Designing a minibinder for PilG

The target is PilG, a protein from Gammaproteobacteria. The sequence used here, which may be a single domain of it, is: MNKTALIIDDSATARIGIKNMLQNLGYTAHTANNGLDALERVLSVQPDVILLDLSMPVLEGTDVLSLLKQHSTTQKIPVIILSGKEGICDRMRAQTLGAVGFLGKPCKAELLTDLLTSLNLTA

The binding site spans helices and neighboring loops. It combines nonpolar side chains, mostly leucines, with acidic and other polar ones. The starting design is a 64-residue minibinder: NSAKAVLAFVRDVLIENYPELVGPDNILRVFVGGRDYVVDLDPDYDDPLKNVLLAAEAYRELLQ

Modelled complex:
């Protein structure tokens, strides 16, 4: 059985690019384009890994992260942060909230593969 | 519809972590972050998107 991933990013280019990379790695990949859609999609899909952009409309990525990590049904799902402008404060805050890893944007396939392997999340 | 599902999820987070702040009427009542929050967590009530955003803001302040 293939692992399921959810990519949460308001950029269509980023969503499509990362989705293709995950599909090439054997994942079933789903997408969401804002924090509200993201939370609903987590509940319906129950992904094995979440890739989360912090800069999103409607509901901020850090709010999405904190809500997921504070509910017993979703708190164990690993969350990797997608960052285009990586500040030390943003990284530290996401780590405190429970993120397991970070990837810079634009996402490079080899870095995504290495991170998933190191987290034991290969499809 | 996404707002309704998310409000129900946020209510569950609040009940799991701060059950004393949510009454039997499904209303979150808390003074936190210098602001008084009175938020209806019933997903079938009024404006679920507004209530999601207010509840999420209140929860962010509770975690500080």
């Amino acid at each position: 059985m293939n692992k399921t991933a959810l990519i949460i990013d308001d950029s269509a280019t980023a969503r499509i690019g990362i989705k293709n990379m995950l599909q090439n790695l054997g994942y079933t990949a789903h997408t969401a384009n804002n924090g509200l859609d993201a939370l609903e999609r987590v509940l319906s899909v129950q992904p094995d890994v979440i890739l989360l952009d912090l800069s999103m409309p409607v509901l901020e990525g850090t709010d999405v992260l904190s809500l997921l990590k504070q509910h017993s049904t979703t708190q164990k799902i690993p969350v990797i942060i997608l960052s285009g402008k990586e500040g030390i404060c943003d990284r530290m805050r996401a780590q405190t909230l429970g993120a397991v890893g970070f990837l810079g944007k634009p996402c490079k396939a080899e870095l995504l593969t290495d991170l998933l392997t190191s987290l034991n999340l290969t499809a | 519809n996404s707002a309704k599902a998310v409000l129900a999820f946020v209510r569950d987070v609040l009940i799991e972590n701060y059950p004393e702040l949510v009454g039997p009427d499904n209303i979150l009542r808390v003074f936190v972050g210098g602001r008084d929050y009175v938020v209806d967590l019933d997903p079938d009530y009024d404006d679920p998107l507004k209530n999601v955003l207010l509840a999420a803001e209140a929860y962010r302040e509770l975690l500080q």

The binder's first helix lies across the site, from target L36 and E40, past L67, to Q70, H71 and S72. Its second helix reaches target L36, D63 and Q70. Every structure and binding effect described here is a computed prediction, not a measurement.

1. Can an aromatic ring replace an arginine in the binder's second helix, as in R60Y? The mutation is computed to be strongly unfavorable. Binder R60 forms a salt bridge with target D63, whereas the mutant cannot be placed reliably on the target at all. Tyrosine has no positive charge to offer the aspartate, so losing that pairing is a likely cause. The starting design remains the current lead.

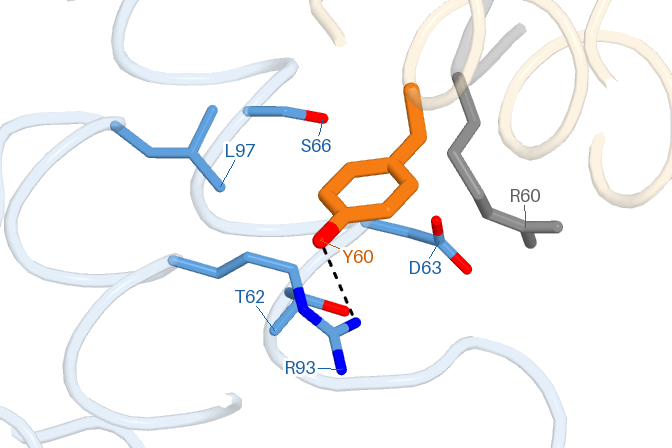
R60Y is shown near target D63, S66 and R93, with the old side chain in gray, the new one in orange and target residues in blue. Each close-up shows one of several predicted models, with close polar atoms joined by dashes; the description keeps to bonds found in a majority of the models.

2. What happens when L53A shortens a leucine in the same helix? Computed binding goes down sharply. Binder L53 only grazes the target's loop residues V58 and L59, and alanine makes no lasting contact. The hydrogen bond from binder Y59 to target Q70 also disappears. So large a cost for so light a contact suggests that the leucine also helps position its helix.

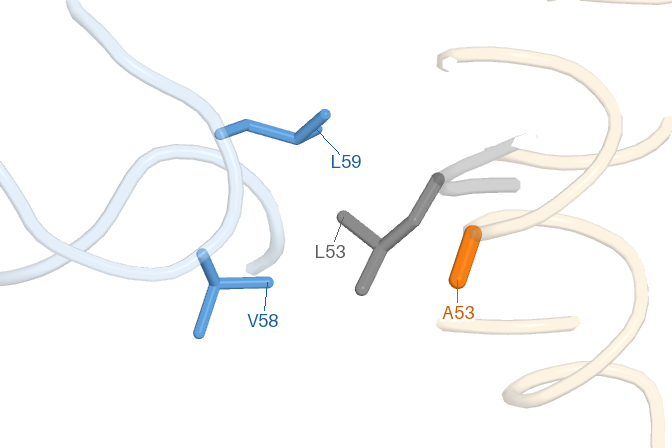
L53A is shown beside target V58 and L59.

3. Is one positive side chain as good as another in R60K? This mutant comes out far behind in the prediction. Where arginine pairs with target D63, lysine leaves the complex without a dependable arrangement. Since both tyrosine and lysine fare badly, charge alone seems insufficient. The position may need arginine's longer reach and its flat guanidinium group, which can hydrogen bond to both oxygens of a carboxylate.

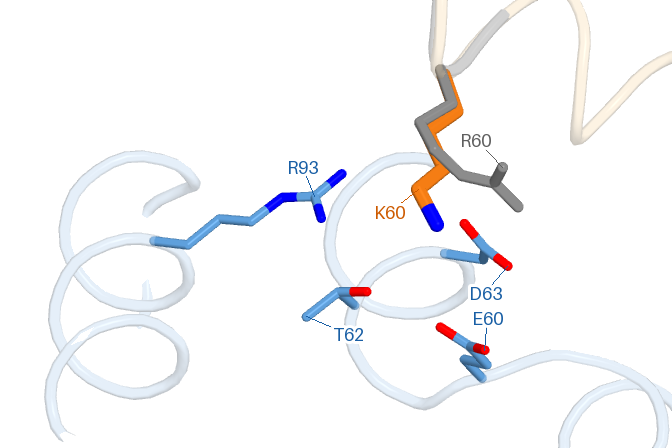
R60K is shown with target E60, T62, D63 and R93.

4. How does the first helix respond to D12Y? The mutation is predicted to be very damaging. Binder D12 rests against target H71, and although a tyrosine can in principle stack with a histidine, no trustworthy bound structure emerges. Either the added bulk or the lost negative charge could be responsible.

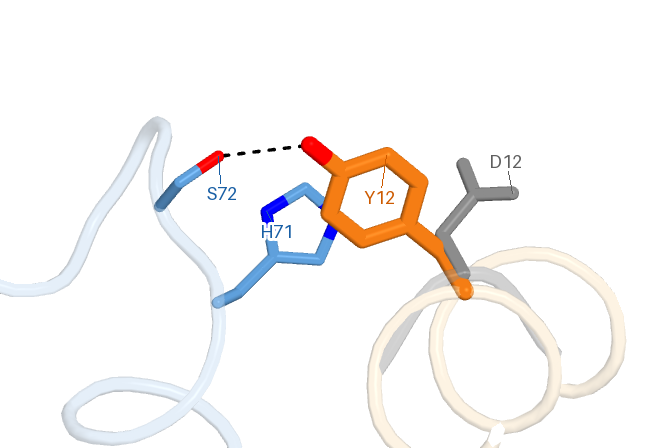
D12Y is shown next to target H71 and S72.

5. Does A58V, a modest enlargement in the second helix, make a difference? It is computed to be unfavorable. Neither residue makes steady contact with the target, so the contacts do not explain the result. Valine branches close to the backbone and generally suits a helix less well than alanine, which may strain the binder's own fold.

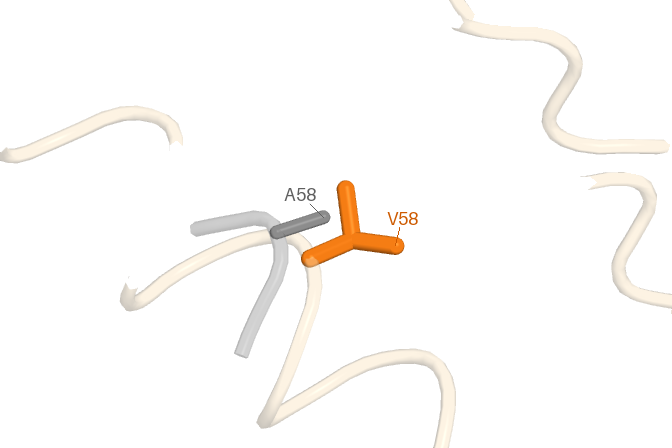
A58V is shown with no target residue close enough to draw.

6. What if E16D keeps an acid in the first helix but shortens it by one carbon? The mutant falls behind the current lead in the prediction. Binder E16 lies against target H71 and hydrogen bonds to both the backbone and side chain of S72, while aspartate holds none of these contacts. Binder D12 gains a hydrogen bond to target H71 and binder V13 meets Q70, but binder Y59 loses its bond to Q70. Glutamate's length appears necessary to reach the loop.

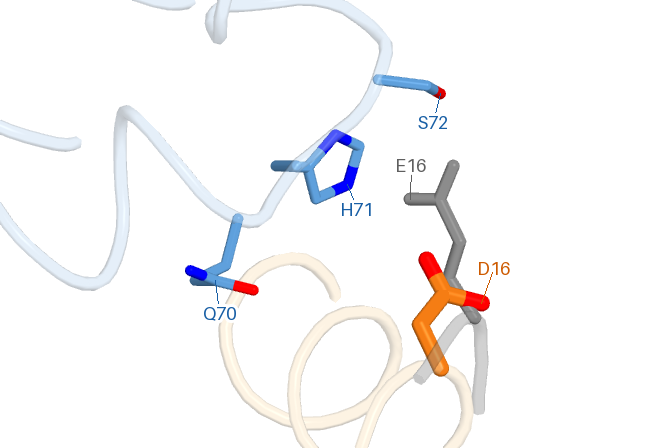
E16D is shown with target Q70, H71 and S72.

7. What comes of I15R, which trades a nonpolar side chain for a charged one? Computed binding stays about the same. This first-helix position has no persistent contact with the target in either form, which probably explains its tolerance. The starting design is still the current lead.

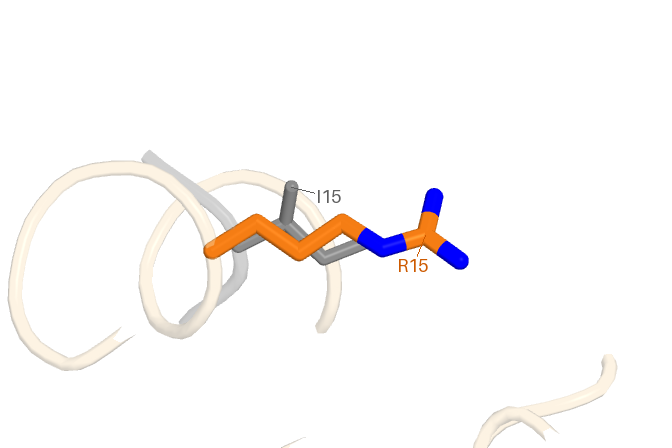
I15R is shown with no target residue in drawing range.

8. Does N1S, at the binder's very beginning, matter? The mutant comes out ahead in the prediction and becomes the current lead. Neither asparagine nor serine engages the target steadily, so the contacts give no reason. Serine is good at capping the start of a helix and might steady the one that follows, but that is conjecture.

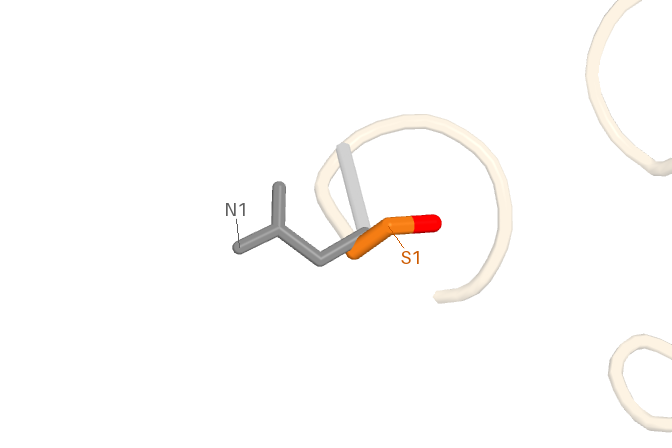
N1S is shown with no target residue near enough to include.

9. With N1S carried forward, how does a larger side chain fare in L53F? It is computed to be highly unfavorable. In the current lead, binder L53 touches target V58. Phenylalanine reaches both V58 and L59, while the hydrogen bond between binder Y59 and target Q70 is lost. With alanine also far behind, the position seems to call for leucine's particular size and shape.

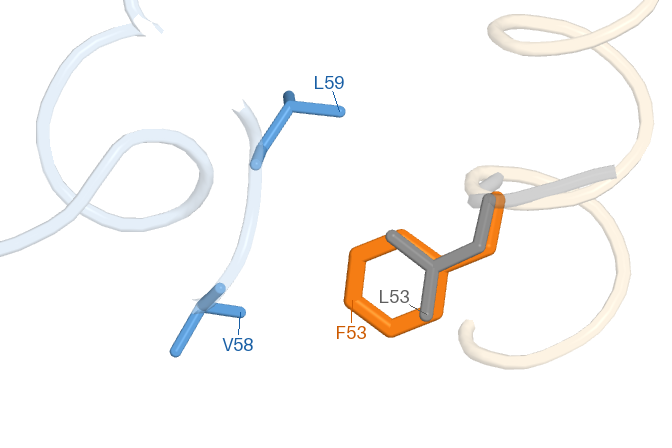
L53F is shown alongside target V58 and L59.

10. Can an acid stand in for an amide of similar shape, as in N17D? Computed binding drops steeply. Binder N17, in the first helix, hydrogen bonds to the backbone of target Q70, and the mutant has no reliable placement. A plausible reading is that asparagine donates a hydrogen to a backbone carbonyl, something a charged aspartate cannot do.

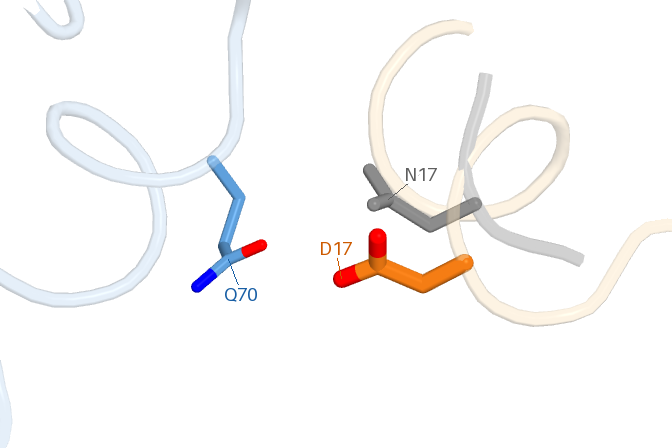
N17D is shown next to target Q70.

11. What does trimming a first-helix side chain with V6A do? The mutation is predicted to be advantageous and joins N1S in the current lead. Binder V6 touches target L36, L39 and E40, and alanine keeps the two leucines. Nearby, binder S2 switches from packing against target E40 to hydrogen bonding with it, binder A5 meets E40, and binder F9 reaches L39. Binder L49 leaves target L36, and binder Y59 loses its hydrogen bond to Q70. The smaller, helix-friendly alanine may let the first helix settle more snugly, outweighing those losses.

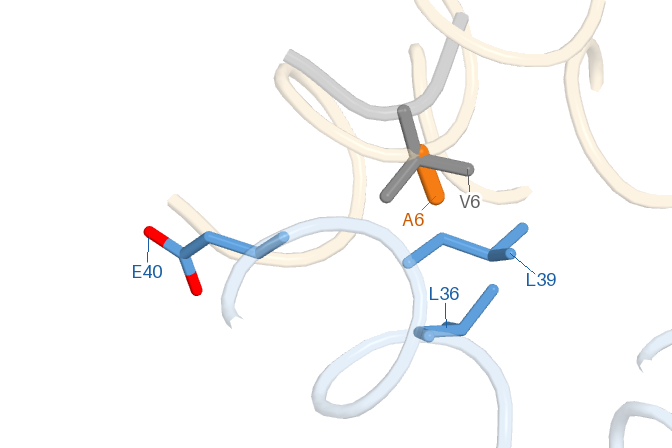
V6A is shown with target L36, L39 and E40.

12. What is the effect of removing a hydroxyl group with Y59F? Computed binding goes up, and this mutant becomes the current lead. Binder Y59 by now lies against target L67 and Q70 without a hydrogen bond. Phenylalanine keeps both neighbors and adds S66, while binder D12 loses touch with target H71. The ring seems to be the useful part, and an unpaired hydroxyl may be costly to shield from water.

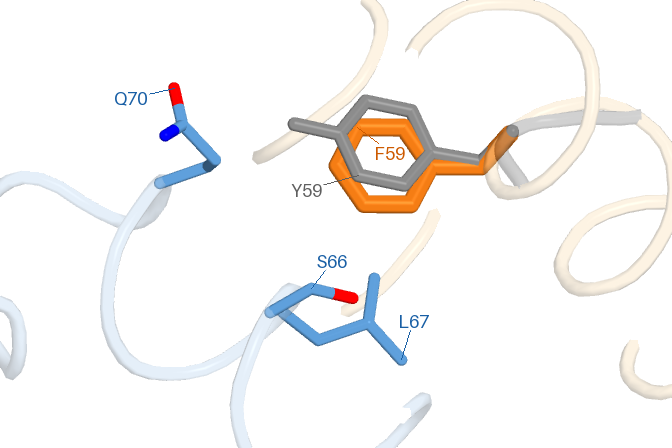
Y59F is shown against target S66, L67 and Q70.

13. How does A5Y, which adds a ring to the first helix, compare? It is predicted to be tolerated, with no clear gain, and is not kept. Tyrosine touches target E40 just as alanine does, so the extra bulk apparently finds no new partner.

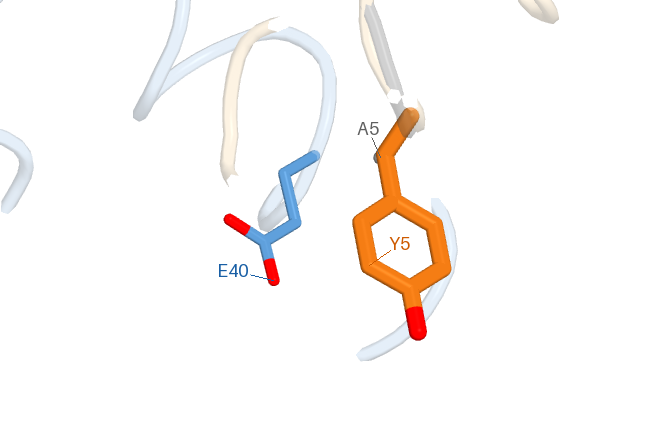
A5Y is shown beside target E40.

14. What about enlarging the ring in the second helix with F59W? The mutant comes out roughly level in the prediction, so F59 stays. Tryptophan keeps the contacts with target S66, L67 and Q70 and adds a hydrogen bond to S66. That bond may only repay the cost of taking its polar groups out of water.

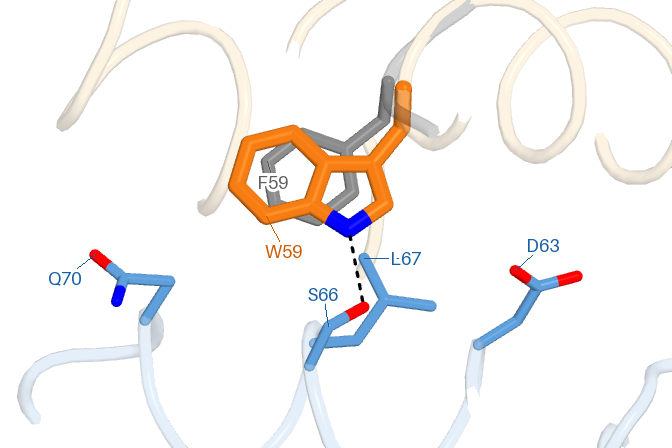
F59W is shown with target D63, S66, L67 and Q70.

15. Does a more flexible side chain near the binder's end, L63M, change anything? Computed binding hardly moves, and the current lead stands. Binder L63 brushes target S66, whereas methionine rests on Q70. One peripheral contact seems to be worth about as much as the other.

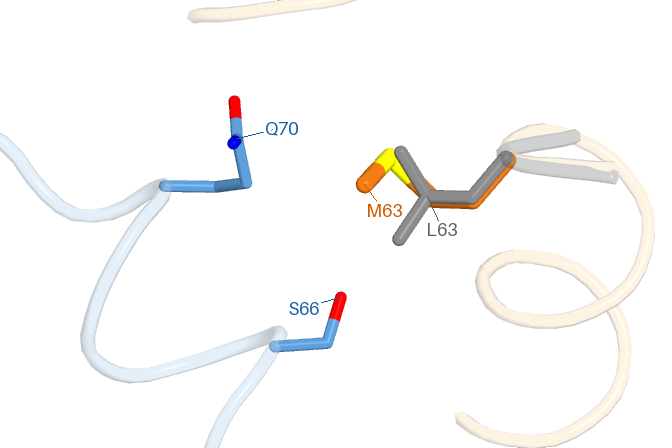
L63M is shown near target S66 and Q70.

16. What follows from adding a methyl group with S2T? The mutation is computed to be about neutral and is not carried forward. Both side chains sit against target L36 and hydrogen bond to E40, suggesting that their shared hydroxyl does the same job and the methyl adds little.

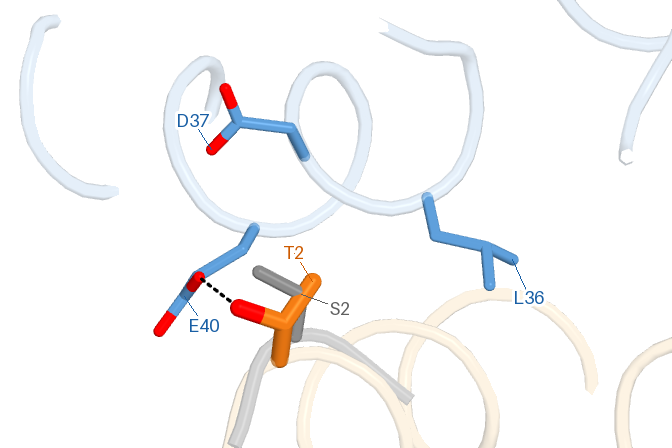
S2T is shown with target L36, D37 and E40.

The best design overall carries N1S, V6A and Y59F, and comes out far ahead of the start in the prediction, with a confidently modelled interface. Its sequence is: SSAKAALAFVRDVLIENYPELVGPDNILRVFVGGRDYVVDLDPDYDDPLKNVLLAAEAFRELLQ

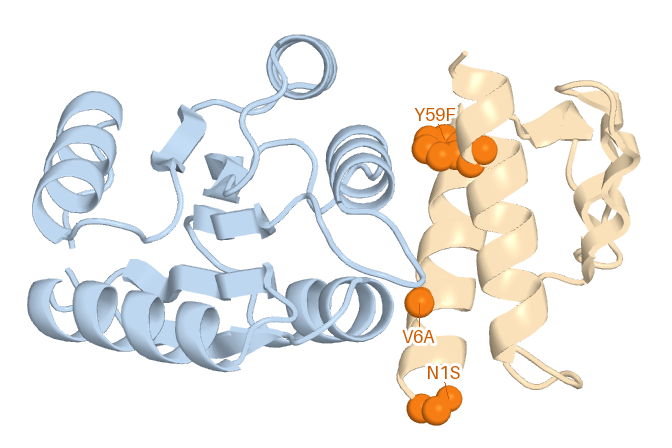
The whole final complex is shown with the target in pale blue, the binder in pale orange and the side chains changed by N1S, V6A and Y59F as orange spheres.

The predictions favor a binder that covers the target's leucines with a closely fitted nonpolar face. Binder F9 sits at its center, touching target L39, V42, L43, L67, L68, H71 and T74, with binder V10 and V13 also on L67, though none of these three is varied here. Around them, the preferred binder residues are a small alanine at 6, leucine at 53, and phenylalanine or tryptophan at 59.

Among the polar positions, the predictions favor binder R60 for target D63, binder E16 for target S72, and binder N17 for the backbone of target Q70. Serine or threonine at binder position 2 serves target E40, and serine is preferred to asparagine at position 1. Binder positions 5, 15 and 63 accept the alternatives tried. The changes to avoid are lysine or tyrosine at 60, aspartate at 16 or 17, alanine or phenylalanine at 53, tyrosine at 12 and valine at 58.